Reshaping a nanobody against a Janibacter RNA methyltransferase

The target is an RNA methyltransferase from Janibacter, possibly a single domain of it: MAIDEQLADRVRDALFARGIEWEERRMFGALIFLVGGSILMGVRGGGGLLVRVDPQEGERLLADAGRYYARVADMGGRGMGPSWLDVSPDAVEDETGLAHWIEACLRRAP

The binder is a nanobody, numbered sequentially along its chain, and it starts as: QVQLVETGGGLVQAGGSLRLSCVASGGTSGLPINGWFRQAPGKERDFVAGINLNPGITYYQDSVKGRFTISRDNAKNTVYLQMNSLKPEDTAVYYCKALLLLNRVTGSLLYVWGRGTLVTVSS

Here is the predicted structure of the unmutated complex.
Amino acid sequence: MAIDEQLADRVRDALFARGIEWEERRMFGALIFLVGGSILMGVRGGGGLLVRVDPQEGERLLADAGRYYARVADMGGRGMGPSWLDVSPDAVEDETGLAHWIEACLRRAP
Amino acid sequence: QVQLVETGGGLVQAGGSLRLSCVASGGTSGLPINGWFRQAPGKERDFVAGINLNPGITYYQDSVKGRFTISRDNAKNTVYLQMNSLKPEDTAVYYCKALLLLNRVTGSLLYVWGRGTLVTVSS
Repeated sequence: MAIDEQLADRVRDALFARGIEWEERRMFGALIFLVGGSILMGVRGGGGLLVRVDPQEGERLLADAGRYYARVADMGGRGMGPSWLDVSPDAVEDETGLAHWIEACLRRAP
Repeated sequence: QVQLVETGGGLVQAGGSLRLSCVASGGTSGLPINGWFRQAPGKERDFVAGINLNPGITYYQDSVKGRFTISRDNAKNTVYLQMNSLKPEDTAVYYCKALLLLNRVTGSLLYVWGRGTLVTVSS
């Protein structure tokens, strides 16, 4: 499994600068970042993100998918709903895009 | 062996300003991550401000937003905290923090803390 280590380092940098403690696990074909024991997001091998967002926010983001470069996550399962999104590498090419997705994940209620 | 040293603390009247510095030494140039925390007597260490390594996006605790500014000089391995409009509630020992090591096998993080610098804001 070829994790995008540069993207992973960018996520680490962003979480640490926010004063957030996290853990990492390899699962679901990604490097998963956990905060407070809950999945925050994952870095995929192709340079994109697996993100976990509030369902209502996920609905909104998917309705404007071309703007946000996001789609319902392909995890081989059914009923993923709008909470689990695959975010393309283009969406996180710059730090503004990465920050947007990190903050979307952080806004999800515990 | 990375060491962090904070300077710039002291006694100041409410409404005043201080500039804190955190200097890293004993390691490779450029710490990847720095942030400021503070600990008031009898309380736990709280996040104050952080700045990411690249490109330098800043983050602040709500209570200091608009009054405090974090910045970094990579050439000097130094991170600053400019504190304006100080209030008695800002009285604390201020610490800087850097990530020393990520154990990629266990996912565990090892941090280094500075020794702290006392800021006292009198009314």

Every structure and outcome here is a computed prediction, and none has been tested at the bench.

We begin with p.Lys97Glu in the binder's CDR3, where the lysine rests against the target's Phe16. The predicted effect on binding is unfavorable, and the variant finds no reliable pose. Glutamate shortens the hydrocarbon stretch available to the ring and reverses the charge, probably a poor match for the target's nearby Glu21. The starting design remains our template, the best design so far.

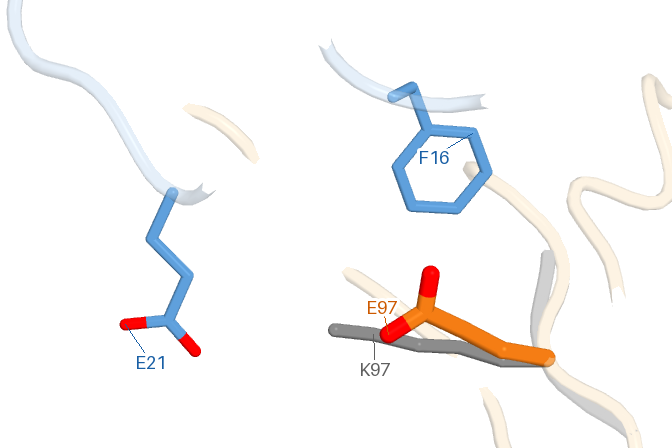
The replacement p.Lys97Glu, overlaid on the earlier pose near Phe16 and Glu21, with the old side chain gray, the new one orange and target residues blue. Throughout, dashed lines are the polar contacts of just the one model drawn; the text counts only contacts that most of the models share.

Next is p.Asn54Ser in CDR2, where the asparagine makes a backbone hydrogen bond with the target's Asp13. In terms of predicted binding, this is neither a gain nor a loss. Serine only grazes the target's Asp13 and Glu95, so that bond seems dispensable. We keep the template.

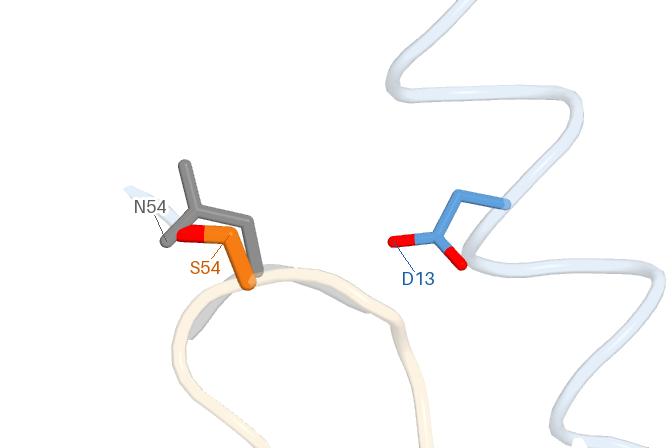
The replacement p.Asn54Ser beside the target's Asp13.

Now we pair p.Ile51Leu with p.Leu102Asp. In CDR2, Ile51 just brushes the target's Ala17, while in CDR3, Leu102 lies against its Arg12 and Glu24. This variant is predicted to bind more weakly than the template, and its placement is uncertain. Aspartate might suit Arg12, but it could also repel Glu24 and give up nonpolar contact. We cannot separate the two replacements, and neither is kept.

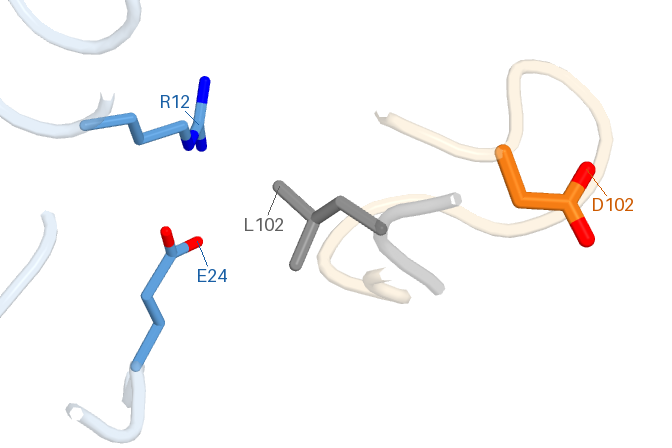
The replacement p.Leu102Asp, overlaid on the earlier pose near the target's Arg12 and Glu24.

The next variant combines p.Pro32Asn with p.Leu109Phe. Pro32, in CDR1, has no lasting contact with the target, and Leu109, in CDR3, leans on the target's Trp22. The prediction for this pair is favorable. Phe109 reaches both Trp22 and Glu24, and Asn32 lightly touches the target's Asp13 and Phe16.

Their neighbors adjust too. The binder's Leu99 gains contact with Trp22, and its Leu101 takes over from Leu102 against the target's Arg12. Its Arg104 trades a close approach to Arg12's positive charge for a backbone hydrogen bond with that residue. Better seating of CDR3 may explain the gain, though we cannot credit either replacement alone. This becomes the template.

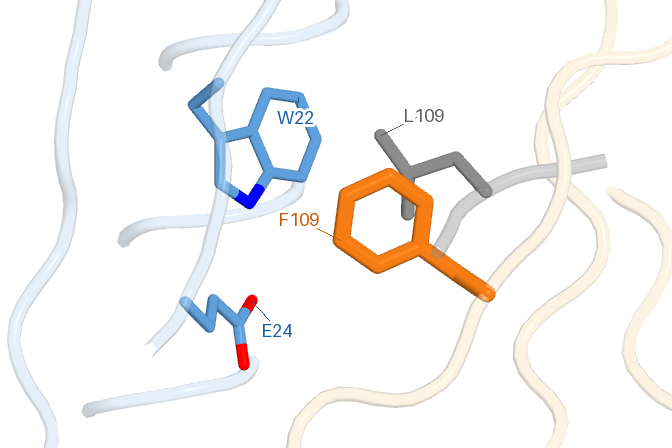
The replacement p.Leu109Phe beside the target's Trp22 and Glu24.

On that template we try p.Asn52Arg with p.Arg104Thr. Asn52, in CDR2, sits against the target's Asp13. Arg104 packs against the target's Asp9 and forms a salt bridge with it, besides the backbone bond with Arg12. For predicted binding, this is a large step backward, with no dependable pose. Losing the salt bridge is a plausible cause, but the new arginine could also contribute.

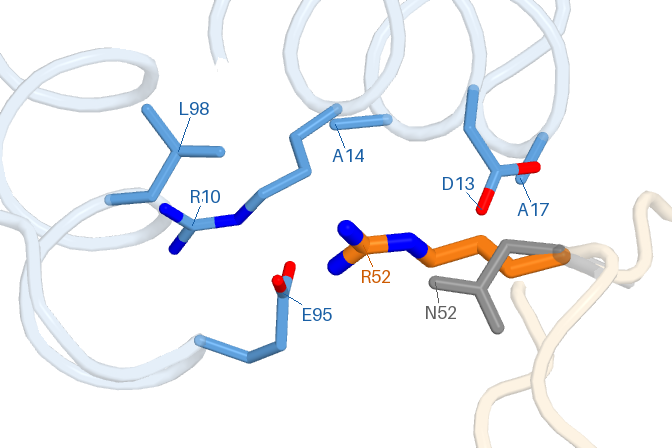
The replacement p.Asn52Arg, overlaid on the earlier pose near the target's Asp13, Ala14, Ala17 and Glu95.

We return to p.Ile51Leu, at the light contact with the target's Ala17, now alongside p.Arg104Gly, at the bridge to its Asp9. We expect far weaker binding than the template's, and the variant cannot be placed with confidence. Glycine removes the charged side chain and may loosen the loop, although the leucine's share is unknown.

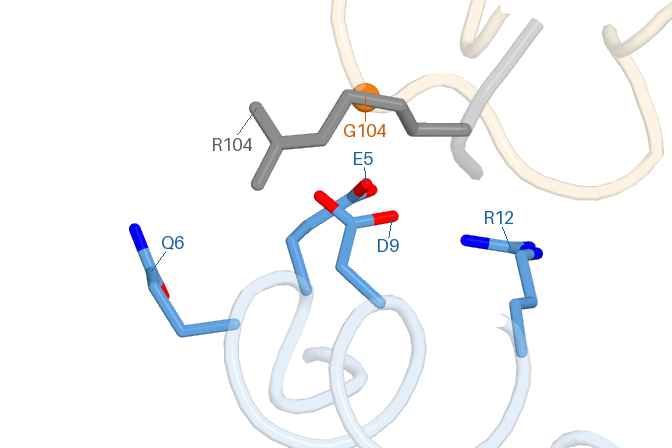
The replacement p.Arg104Gly near the target's Glu5, Asp9 and Arg12.

Here are three together: p.Ile51Asp, p.Leu53Ser and p.Leu99Arg. Ile51 skims the target's Ala17, Leu53 meets its Asp13 through packing and a backbone hydrogen bond, and Leu99 nestles against its Phe16 and Trp22. The computed effect is strongly unfavorable, and no convincing pose emerges. Three hydrophobic side chains have turned polar or charged, and any of them could be responsible.

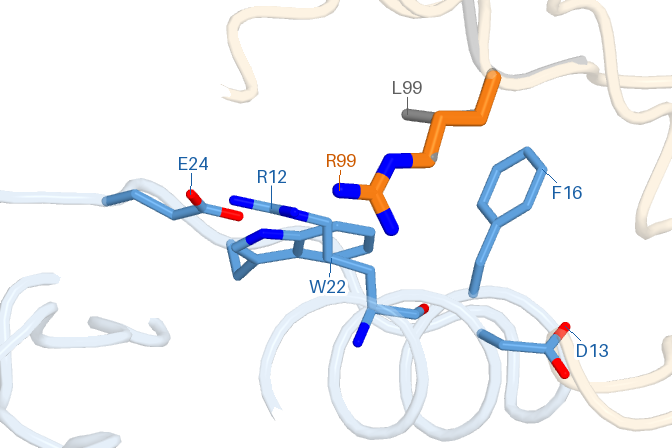
The replacement p.Leu99Arg, overlaid on the earlier pose near the target's Arg12, Phe16 and Trp22.

Then come p.Leu53Asn and p.Leu99Lys, again changing the contacts with the target's Asp13 and its two aromatic rings. Predicted binding falls far behind the template's, without a settled pose. A lysine may be costly to bury against Phe16 and Trp22, especially near the target's positive Arg12, but the asparagine is not cleared.

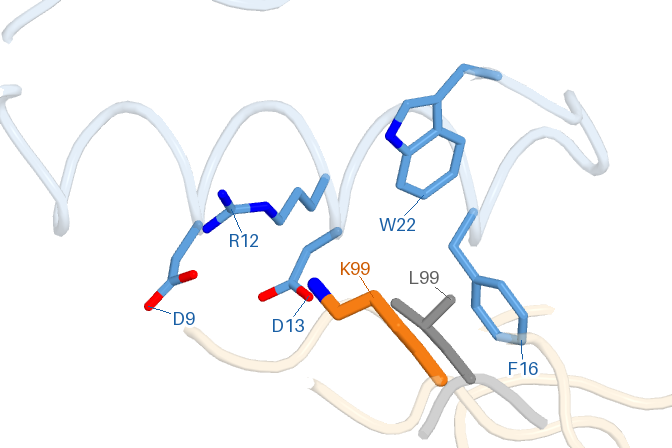
The replacement p.Leu99Lys near the target's Arg12, Phe16 and Trp22.

Now we take p.Arg104Thr alone, changing the residue that pairs with the target's Asp9. This variant is expected to bind much more weakly, and it has no reliable pose. So this replacement is enough to cause a large loss. Threonine is short and neutral, and probably cannot stand in for arginine at this acidic stretch of the target's helix.

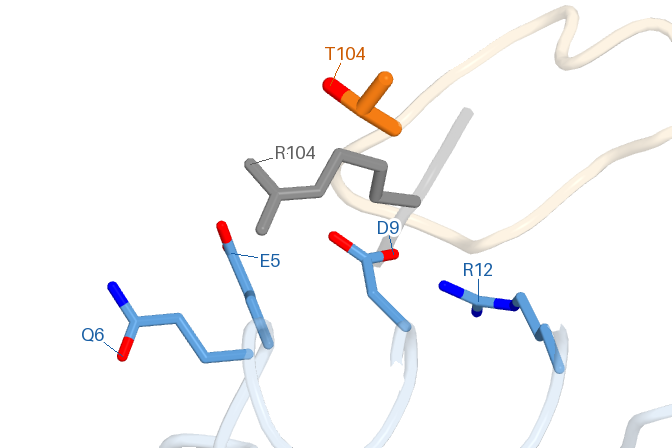
The replacement p.Arg104Thr, overlaid on the earlier pose near the target's Glu5, Asp9 and Arg12.

Our next variant carries p.Asn52Arg, p.Leu101Ile and p.Val105Arg. The old residues lie against the target's Asp13, Arg12 and Glu5, respectively. The modelled effect on binding is favorable. Arg52 stretches along the target's Asp13, Ala14 and Ala17 and forms salt bridges with Asp13 and Glu95. Ile101 only brushes Asp9 and Arg12, while Arg105 keeps the contact with Glu5 but comes close to the target's like-charged Arg26.

The new salt bridges are the most appealing explanation, though the three replacements are not separated. Arginine at 52 is evidently acceptable here, with Arg104 still in place. All three go forward in the new template.

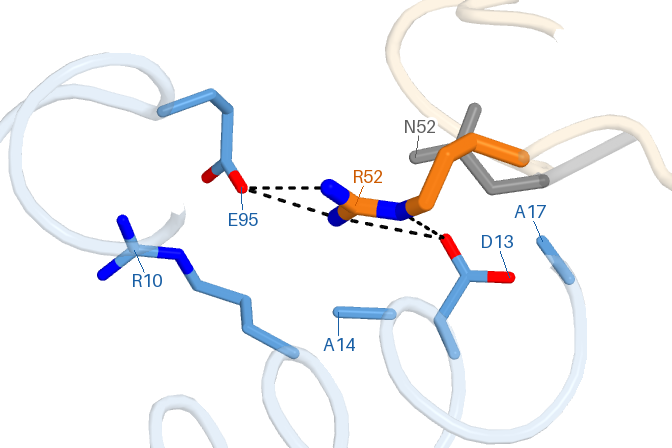
The replacement p.Asn52Arg beside the target's Asp13, Ala14, Ala17 and Glu95.

In this setting we revisit p.Arg104Thr, with the arginine still bridging to the target's Asp9 and bonded through the backbone to its Arg12. In terms of predicted binding, it is a major step backward, and the pose becomes uncertain. The added arginines at 52 and 105 do not compensate, which suggests that the position of the charge matters more than the total.

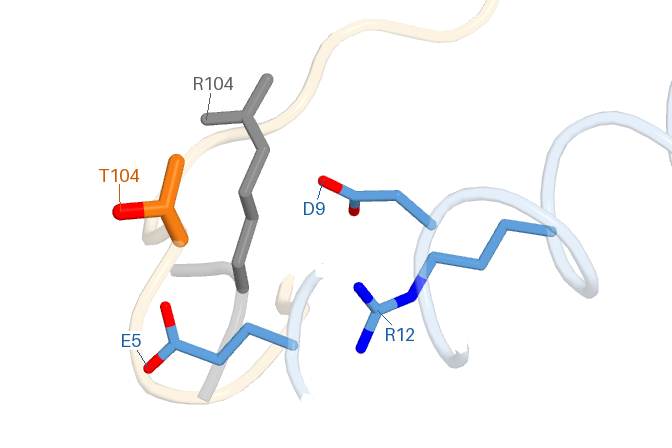
The replacement p.Arg104Thr, overlaid on the earlier pose beside the target's Glu5, Asp9 and Arg12.

Next we put three aromatic residues into CDR3: p.Lys97Trp, p.Leu99Trp and p.Gly107Tyr. Lys97 touches the target's Phe16 and now has a salt bridge with its Glu21. Leu99 contacts Phe16 and Trp22, and Gly107 grazes Arg12 and Glu24. We expect much weaker binding, and no trustworthy pose is found. The rings may crowd the interface, and the partner for Glu21 is gone, but we cannot apportion the loss.

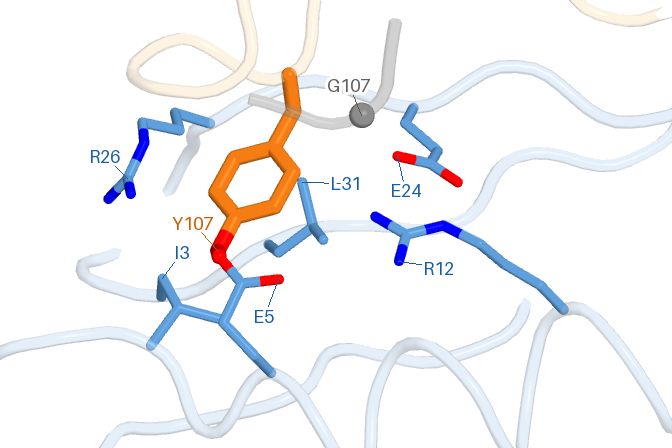
The replacement p.Gly107Tyr near the target's Arg12, Glu24 and Arg26.

We move to p.Asn34Ser, p.Ile51Arg and p.Tyr59Gln. Asn34, in CDR1, hydrogen bonds to the target's Asp13 and touches its Phe16, and Ile51 skims Ala17. Tyr59, in CDR2, lies on the target's Ala17 and Arg18, with a hydrogen bond to the latter. The prediction is strongly unfavorable. The nanobody adopts a different pose, in which none of the three new residues holds a steady contact. Together they seem to remove support for the earlier arrangement.

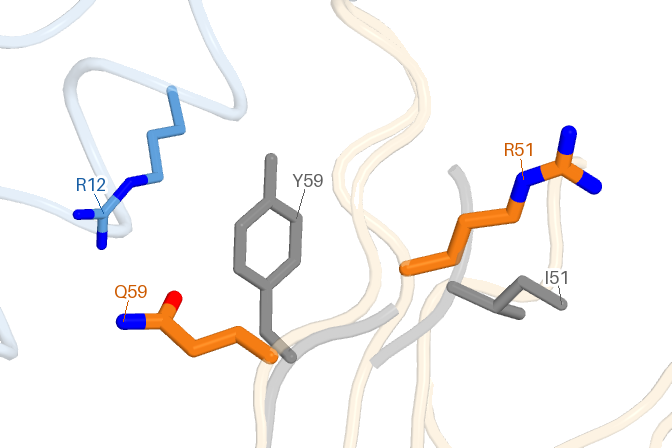
The replacements p.Tyr59Gln and p.Ile51Arg, with the old binder overlaid on the new pose and the target's Arg12 drawn.

Now a single replacement, p.Leu99Val, where the leucine meets the target's Phe16 and Trp22. For predicted binding, this is a long step back from the template, with no secure pose. Valine is also hydrophobic, but it is shorter and branches nearer the backbone, so it may not reach both rings. Together with the arginine, lysine and tryptophan variants, this suggests a need for leucine's particular shape.

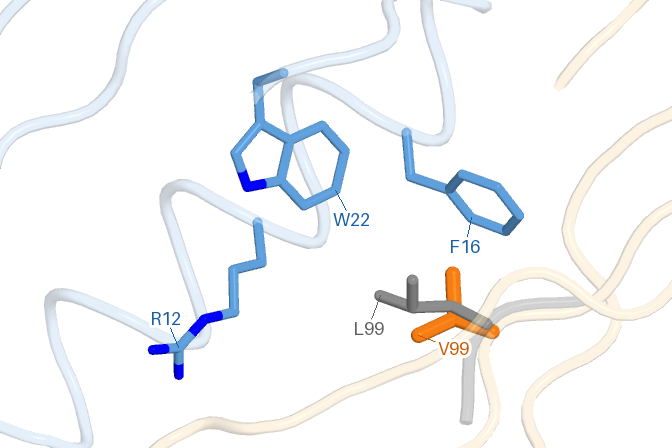
The replacement p.Leu99Val, overlaid on the earlier pose near the target's Phe16 and Trp22.

We then isolate p.Tyr59Gln, at the contact with the target's Ala17 and Arg18. The variant is predicted to bind far more weakly, and its position on the target is unresolved. Glutamine can still make hydrogen bonds, so what is missing is probably the ring's flat surface and reach.

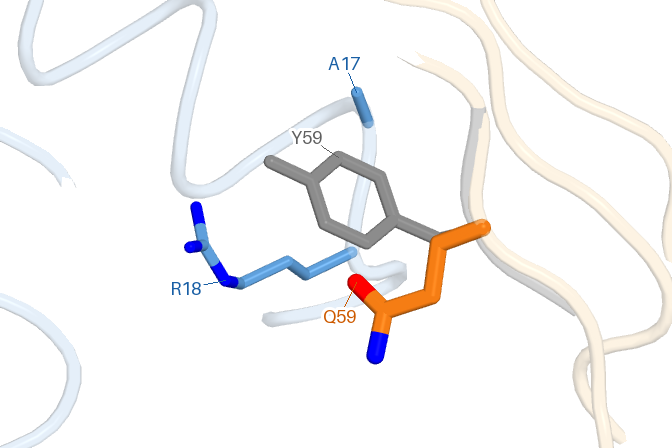
The replacement p.Tyr59Gln, overlaid on the earlier pose near the target's Ala17 and Arg18.

Consider p.Arg52Tyr, where the arginine runs along the target's helix and bridges to its Asp13 and Glu95. The computed effect is highly unfavorable, and there is no credible pose. Asparagine was tolerated here earlier, so lost charge may be only part of the reason: a rigid, bulky ring may also fit badly.

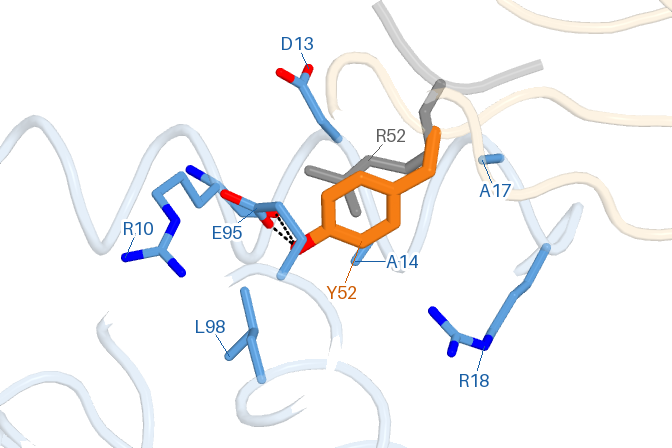
The replacement p.Arg52Tyr near the target's Asp13, Ala14, Ala17 and Glu95.

Another variant joins p.Gly50Asn, p.Pro55Val and p.Ile101Lys. In CDR2, Gly50 brushes the target's Ala17 and Pro55 rests on its Glu95, while in CDR3, Ile101 lightly touches Asp9 and Arg12. Predicted binding takes a large step backward, and no clear pose remains. These modest contacts do not explain so large a loss. Replacing a glycine and a proline might reshape CDR2, and we stay with the template.

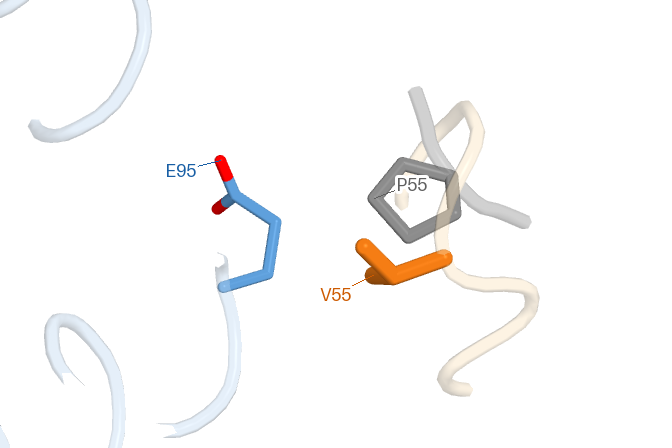
The replacement p.Pro55Val, overlaid on the earlier pose near the target's Glu95.

Now p.Phe109Leu restores the original residue, where phenylalanine lies against the target's Trp22 and Glu24. This variant is expected to bind more strongly than the template. Leucine keeps both contacts, and the pose shifts. The binder's Ile33 gains contact with the target's Arg12 and Phe16, and its framework Phe37 with Phe16. Meanwhile, the binder's Asn34 lets go of Asp13 and Phe16, and its Phe47 leaves Arg18.

The smaller side chain may let the nanobody settle more snugly around Phe16. Phenylalanine arrived in an improved pair, yet leucine is preferred in this background, so sharing in a gain does not prove a replacement useful. We keep the leucine.

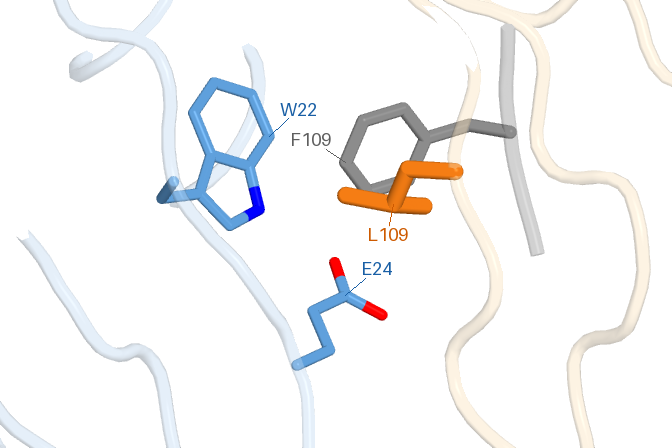
The replacement p.Phe109Leu beside the target's Trp22 and Glu24.

That gives us the best design overall, with a confidently modelled interface and far better predicted binding than the start. It carries p.Pro32Asn, p.Asn52Arg, p.Leu101Ile and p.Val105Arg, and its sequence is: QVQLVETGGGLVQAGGSLRLSCVASGGTSGLNINGWFRQAPGKERDFVAGIRLNPGITYYQDSVKGRFTISRDNAKNTVYLQMNSLKPEDTAVYYCKALLILNRRTGSLLYVWGRGTLVTVSS

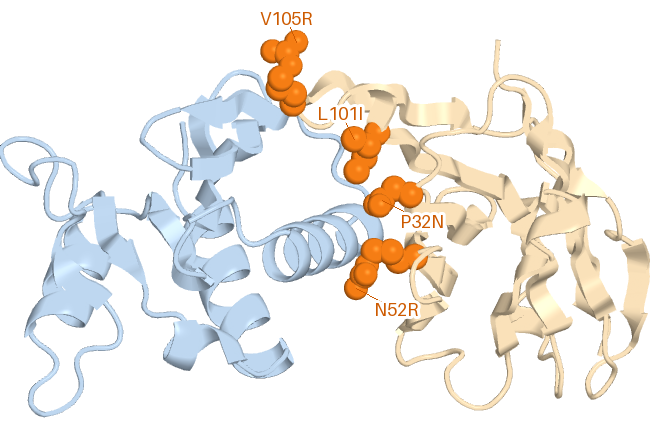
The final complex, with the target pale blue, the binder pale orange and the side chains that differ from the start shown as orange spheres.

So what does this target want? The predictions favor a close hydrophobic fit around its helical Phe16 and the loop residue Trp22. The binder's Leu99 touches both, Ile33, Phe37 and Phe47 gather around Phe16, and Leu109 and Tyr111 lie against Trp22. Leucine is favored over valine at 99 and, in the final setting, over phenylalanine at 109.

Around that core, the predictions favor long, positive side chains facing the target's acidic residues. In the final pose, the binder's Arg52 pairs with Asp9 and Asp13, its Arg104 with Glu5, and its Lys97 with Glu21, which also takes a hydrogen bond from the framework Trp113. They also favor tyrosine at 59, which now lies along the target's Asp13 and Ala17 and hydrogen bonds to Asp13.

The single replacements to avoid, according to these predictions, are glutamate at 97, valine at 99, threonine at 104, tyrosine at 52 and glutamine at 59. Charge or extra bulk at 99 also looks risky, though we see those only in combinations.